Interviewer: The target is a helicase-associated domain-containing protein from Curtobacterium: MPAPTTALAALHAEYSDHATQSALTLTLDQRRGVAFYLADTDDAVEVESFVRRWTDRVHDLDDFVDKHGRMPRADSTRPRPATAEQTLVDTLTYFRQVGAAGGYCSYQVRRLEAVPGFAWNPRDAQWSSMLAAHQQFWVDHQRPPRRRATDPAEVTIGRWVAQQRAQHARGRLLPEREQQLRAARFRVL

The starting minibinder is: MTREEAYEKFLEIGKEYLPDDEELAEYLAKRFFNMMDGGNYEFLFEMFKDFVEETLWNAEEYKEENQ

Here is the predicted structure of the unmutated complex.
Amino acid sequence: MPAPTTALAALHAEYSDHATQSALTLTLDQRRGVAFYLADTDDAVEVESFVRRWTDRVHDLDDFVDKHGRMPRADSTRPRPATAEQTLVDTLTYFRQVGAAGGYCSYQVRRLEAVPGFAWNPRDAQWSSMLAAHQQFWVDHQRPPRRRATDPAEVTIGRWVAQQRAQHARGRLLPEREQQLRAARFRVL
Amino acid sequence: MTREEAYEKFLEIGKEYLPDDEELAEYLAKRFFNMMDGGNYEFLFEMFKDFVEETLWNAEEYKEENQ
């Protein structure tokens, strides 16, 4: 079993302290967080059913990531398989949707952020990873990646660059992404 | 099960939690249905129960703090 992350250990230390305080001295957000903290650490005497289930789903996600070294991935097969991994994909969708709507207390937000590889917006994280790969390719090779190369990693980056240029030419490149590409050390556009 | 059949089940669940407020039950069912497109419906029904419970819990505490 790997050790808890530094972020998780710090979160638990903070809420262990909150849990010893009178509820009258805590904010509403902190009181909600203590409920989740106690369930998360199995110290709860009684807990709302949804608090227990939310916590169990986070633990299932932790276990998957620990076992597989990655986030659960959506299966494109239709109908989607009824597997444990696809259940976790639905769980991640739920977490992200509720979190985006502001429906979680600070403990829940930080607890999800402590799951290795978790991102609130995985598409933005994936896009940023491709930009980083392009910049690293330039550092390593002192030339742009080619769409037609023998190295599959180079082909992937080259195709991504071509996709950004096509989207820009068609007026479909998000303004924030265009700004990031223009600010990049090595030219994409 | 069709998406229409799944929606009716979400609505039924919401009304069990809120028998005296069908408008809110329908609002929550529609919101969850729009959030969660596809997947294992049996699992999603359980998640919807949690969604309703947490929403009501948050709303109750919000009213207490702002009164």

Where do they meet?

Designer: The binder's second and third helices lie against a largely helical site. Hydrophobic side chains gather around target Tyr94, beside Asp90 and Thr91, while acidic ones face target Arg32, Arg53 and Arg57. All structures and binding effects here are computed, not measured.

Interviewer: What does changing binder methionine 47 to tyrosine do?

Designer: Met47 rests against target Thr91 and Tyr94. Predicted affinity is lower. The tyrosine touches target Arg57 and Tyr94 and hydrogen-bonds to Thr91, but binder Met35 loses Tyr94, so the ring may crowd its neighbors.

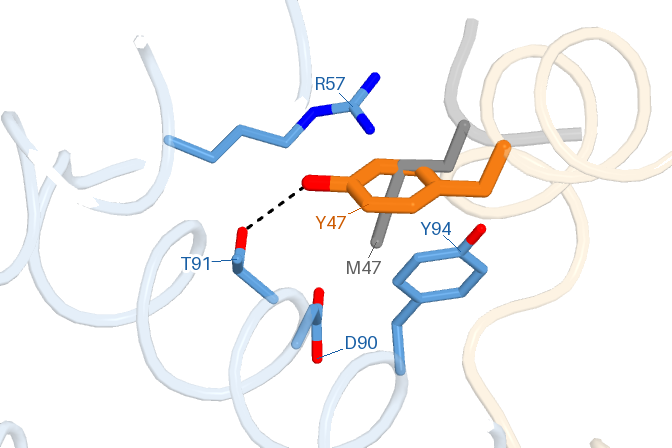
Methionine 47 to tyrosine, with the old side chain gray, the new one orange, and target Arg57, Asp90, Thr91 and Tyr94 blue. Dashes in these pictures mark polar contacts in a single prediction; the text counts only contacts that most of the models share.

Interviewer: And leucine 44 to histidine?

Designer: Leu44 leans on target Asp90. The modelled interface deteriorates sharply. Histidine keeps that contact and adds a hydrogen bond, which perhaps cannot repay burying a polar ring.

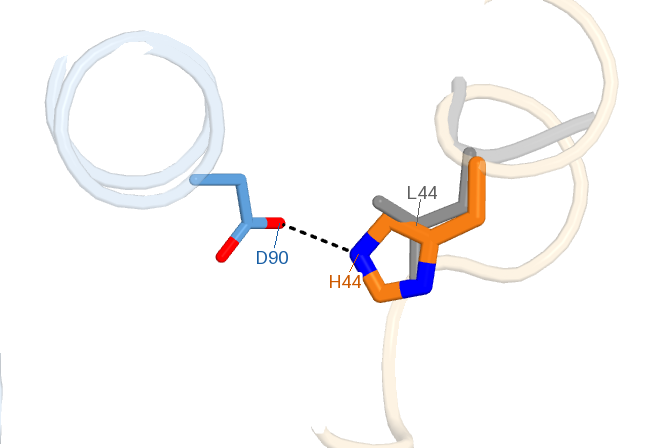
Leucine 44 to histidine, with target Asp90.

Interviewer: Leucine 44 to alanine, with aspartate 50 to asparagine?

Designer: Besides Leu44's contact, this involves Asp50, which touches target Phe50 and forms salt bridges with Arg53 and Arg57. The predicted loss is large. The binder has no reliable placement, so its contacts cannot be read; losing both bulk and charge may be responsible.

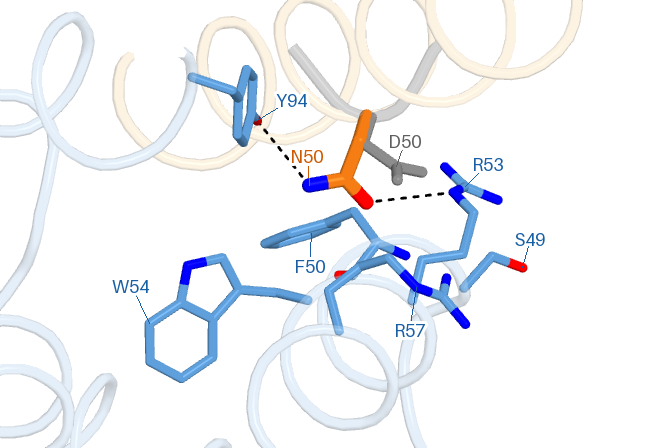
Aspartate 50 to asparagine, with target Phe50, Arg53, Arg57 and nearby residues.

Interviewer: What about leucine 44 to asparagine and methionine 47 to threonine?

Designer: The originals cover target Asp90, Thr91 and Tyr94. This design is computed to be unfavorable. Asn44 finds no consistent partner, while Thr47 touches target Tyr94 and hydrogen-bonds to Arg57. Smaller polar residues probably fill this patch less well.

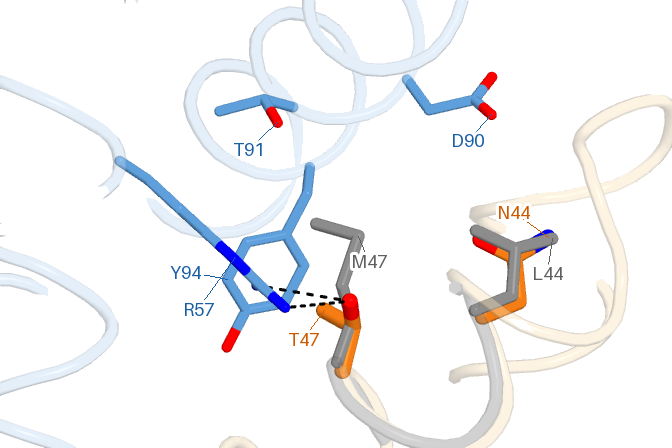
Leucine 44 to asparagine and methionine 47 to threonine, with target Arg57, Asp90, Thr91 and Tyr94.

Interviewer: Methionine 35 to valine, plus aspartate 50 to asparagine?

Designer: Met35 touches target Tyr94 and Gln97, and Asp50 pairs with the two arginines. Predicted affinity falls. Val35 reaches only Gln97, and Asn50 trades the salt bridges for hydrogen bonds to target Arg53 and the Phe50 backbone. Either replacement could be the cause.

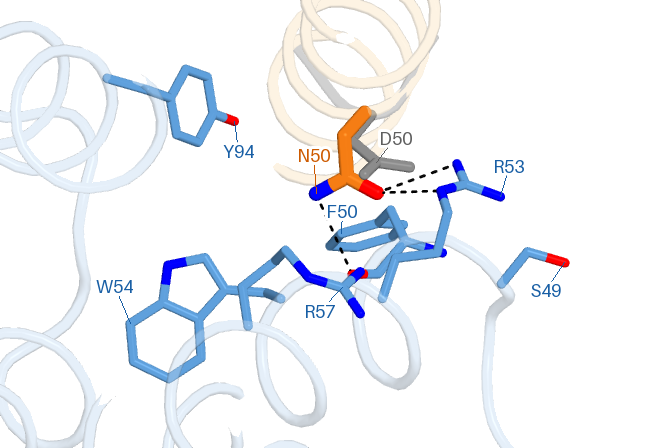
Aspartate 50 to asparagine, with target Phe50, Arg53, Arg57 and nearby residues.

Interviewer: How does glutamate 46 to methionine fare?

Designer: Glu46 only grazes target Arg57. The modelled interface is essentially unchanged. Methionine merely brushes target Arg53 and Arg57, suggesting a peripheral position.

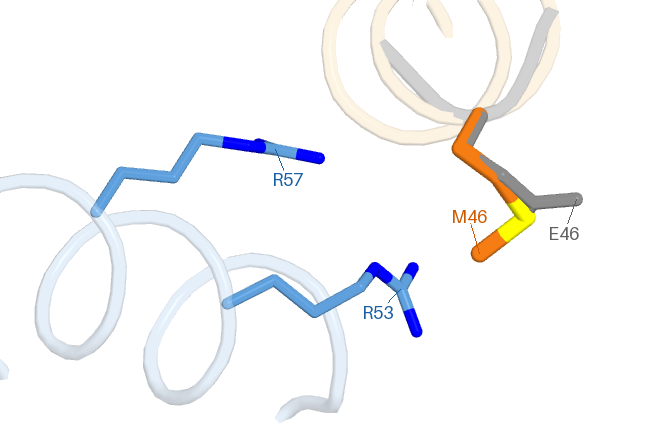
Glutamate 46 to methionine, with target Arg53 and Arg57.

Interviewer: Arginine 31 to methionine, with glutamate 61 to serine?

Designer: Binder Arg31 skims target Ala101; Glu61 touches target Leu28 and forms a salt bridge with Arg32. Predicted affinity stays about level. Met31 has no lasting contact and Ser61 keeps only Leu28, but a new salt bridge from binder Glu65 to the target's own Arg31 may compensate. The starting sequence remains the best design so far.

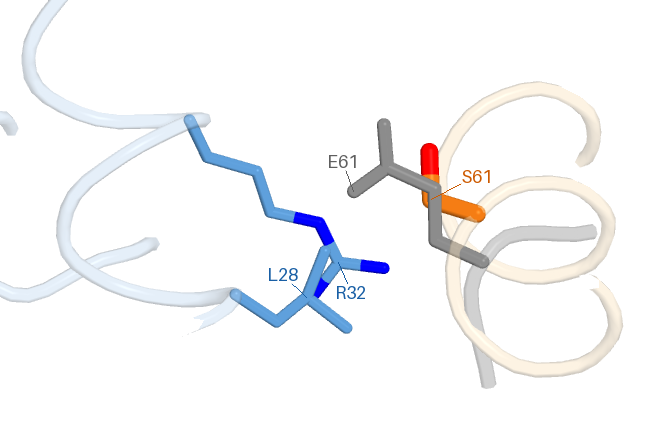
Glutamate 61 to serine, with target Leu28 and Arg32.

Interviewer: Phenylalanine 43 to tyrosine, and glutamate 53 to lysine?

Designer: Phe43 sits against target Thr87 and Asp90. Glu53 contacts target Phe50, including its backbone, and pairs with Arg53. The result is a predicted gain, making this the best design so far and the new base. Tyr43 keeps the packing and adds hydrogen bonds to target Arg57 and Thr91. Lys53 hydrogen-bonds to target Ser49 but sits near the like-charged Arg53. The tyrosine's hydroxyl is a plausible cause, though neither replacement appears alone.

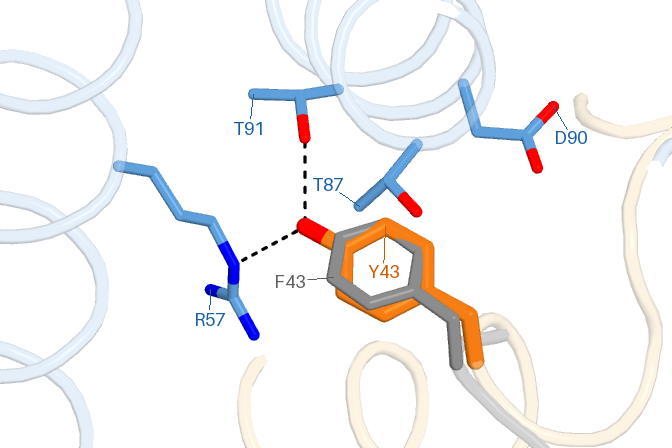
Phenylalanine 43 to tyrosine, with target Arg57, Thr87, Asp90 and Thr91.

Interviewer: From there, glutamate 54 to glutamine?

Designer: Glu54 lies against target Phe50 and hydrogen-bonds to Gln108. Predicted affinity is much lower. Glutamine keeps both and adds target Tyr104 and the Gly103 backbone, although binder Asn40 loses its bond to the target Arg80 backbone. The local contacts don't explain the drop; the negative charge may matter on this arginine-rich face.

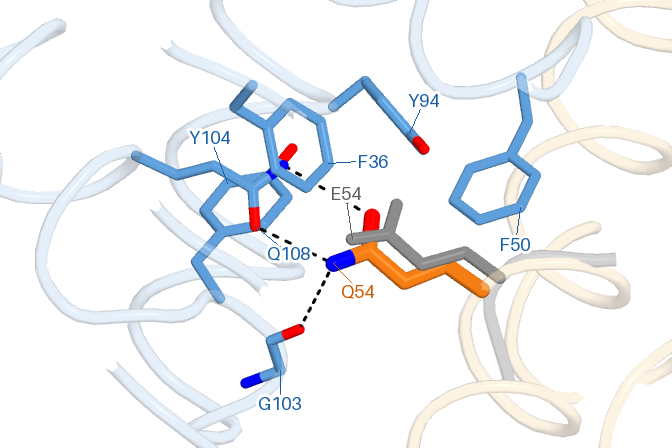
Glutamate 54 to glutamine, with target Phe50, Gly103, Tyr104, Gln108 and nearby residues.

Interviewer: Binder arginine 31 to leucine?

Designer: The arginine makes only glancing contact with target Ala101. The replacement is computed to be unfavorable. Leucine finds no stable partner, and the binder's Asn40 and Leu44 lose contacts with target Arg80 and Asp90, respectively. The effect may be indirect, since methionine here, in a paired replacement, shows no net cost.

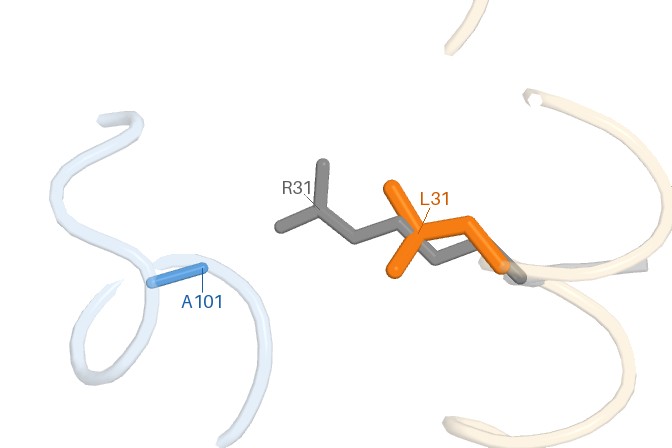
Arginine 31 to leucine, with target Ala101.

Interviewer: Glycine 38 to serine, together with glutamate 54 to glutamine?

Designer: Gly38, in a binder loop, hydrogen-bonds through its backbone to target Arg80; Glu54 meets target Phe50 and Gln108. The modelled interface deteriorates greatly. Ser38 bonds to target Asp90 instead, and binder Asn40 loses its bonds to Arg80 and Asp90. Gln54 again adds target Gly103 and Tyr104. It brings a large predicted loss alone, so serine's share is unclear.

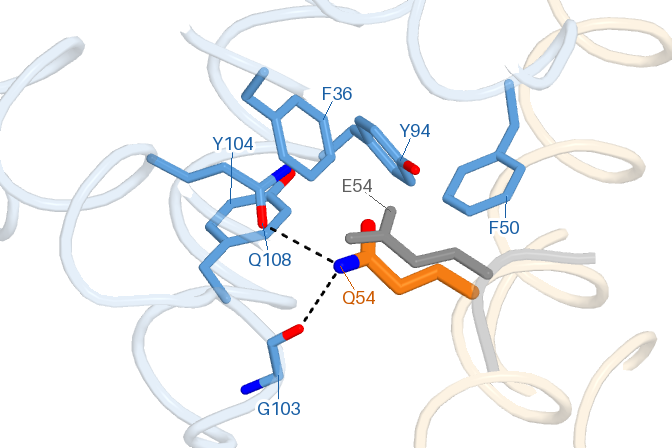
Glutamate 54 to glutamine, with target Phe50, Gly103, Tyr104, Gln108 and nearby residues.

Interviewer: And glutamate 54 to glutamine with glutamate 65 to leucine?

Designer: Glu54 has those same partners, while Glu65 touches target Leu28 and pairs with target Arg31. A large predicted loss follows. Gln54 retains Phe50 and Gln108, but Leu65 makes no dependable contact. Glutamine is the likely common cause across these designs.

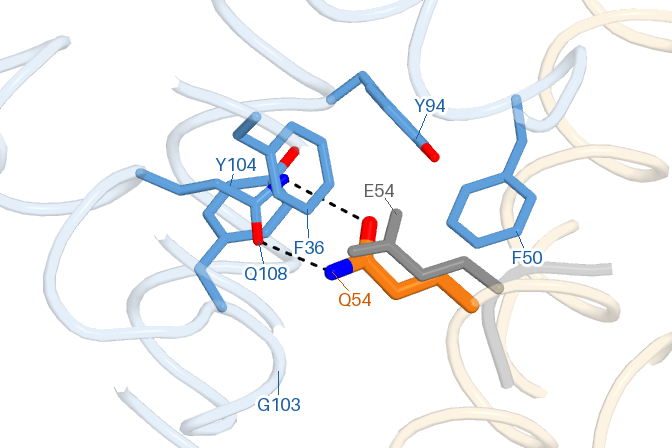
Glutamate 54 to glutamine, with target Phe50, Gln108 and nearby residues.

Interviewer: Leucine 44 to lysine, with phenylalanine 51 to isoleucine?

Designer: Leu44 contacts target Asp90, and Phe51 touches target Tyr94 and Val98. Predicted affinity is lower. Ile51 keeps both partners; Lys44 touches target Asp90 and Tyr94 but brings positive charge near Arg80. Binder Phe32, Met35 and Met36 each lose a contact, so repulsion or rearranged packing could be responsible.

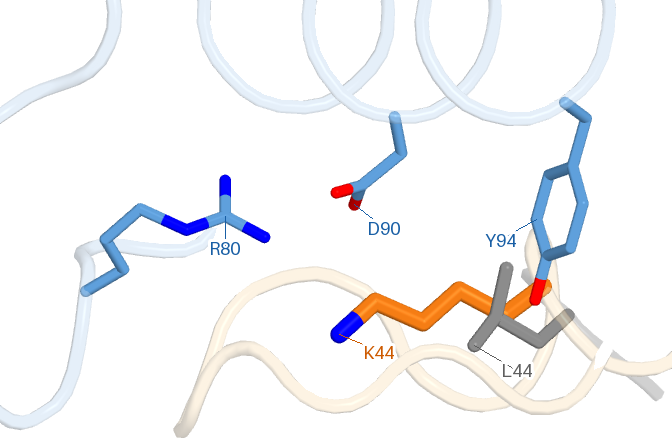
Leucine 44 to lysine, with target Arg80, Asp90 and Tyr94.

Interviewer: What about glycine 38 to lysine?

Designer: Gly38 supplies that backbone bond to target Arg80. This is computed to be strongly unfavorable. Lysine scarcely reaches Arg80, and binder Asn40's bond to it disappears too. The loop may need glycine's flexibility, and a positive charge may be unwelcome here.

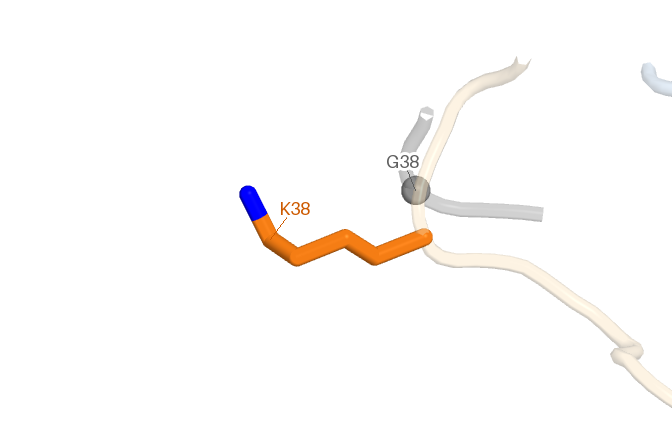
Glycine 38 to lysine, with no target residue close enough to be drawn.

Interviewer: And methionine 47 to leucine?

Designer: In the best design so far, Met47 touches only target Tyr94. The modelled interface improves, and the replacement is kept. Leucine contacts target Tyr94 and Arg57, and binder Tyr43 settles against Thr91. Tyrosine and threonine also reach Arg57, so the benefit probably comes from leucine's compact, nonpolar fit.

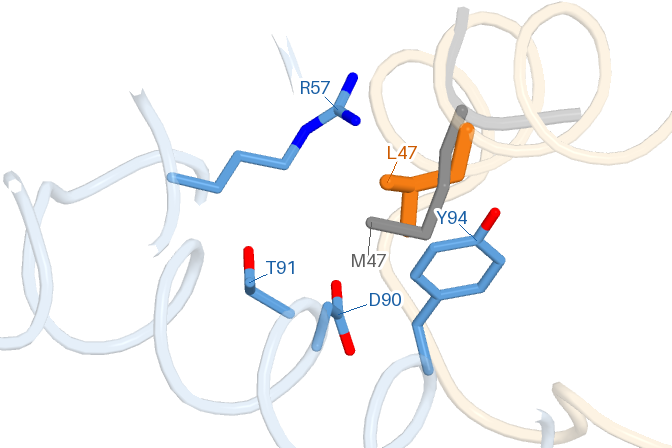
Methionine 47 to leucine, with target Arg57, Asp90, Thr91 and Tyr94.

Interviewer: Which design is best overall?

Designer: That one, carrying Tyr43, Leu47 and Lys53, with a confidently modelled interface and predicted affinity far above the start: MTREEAYEKFLEIGKEYLPDDEELAEYLAKRFFNMMDGGNYEYLFELFKDFVKETLWNAEEYKEENQ

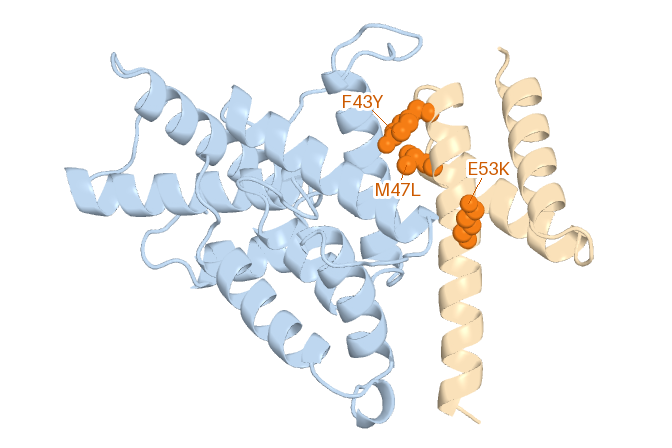
The final complex, with the target pale blue, the binder pale orange, and side chains that differ from the start as orange spheres.

Interviewer: What does this target want from a binder?

Designer: The predictions favor hydrophobic packing around target Tyr94, from binder Phe32, Met36, Leu47 and Phe51, with Leu44 alongside and Tyr43 hydrogen-bonding to target Arg57 and Thr91. They favor glycine at binder position 38, glutamate at 54 and, less certainly, aspartate at 50. Binder Trp57 covers target Arg32, Phe36 and Phe50, though no replacement probes it. Binder positions 46 and probably 61 look tolerant.

They disfavor polar or tiny side chains at binder position 44, tyrosine at 47, leucine at 31, lysine near target Arg80, and neutralizing Glu54. An extra hydrogen bond does not guarantee a predicted gain.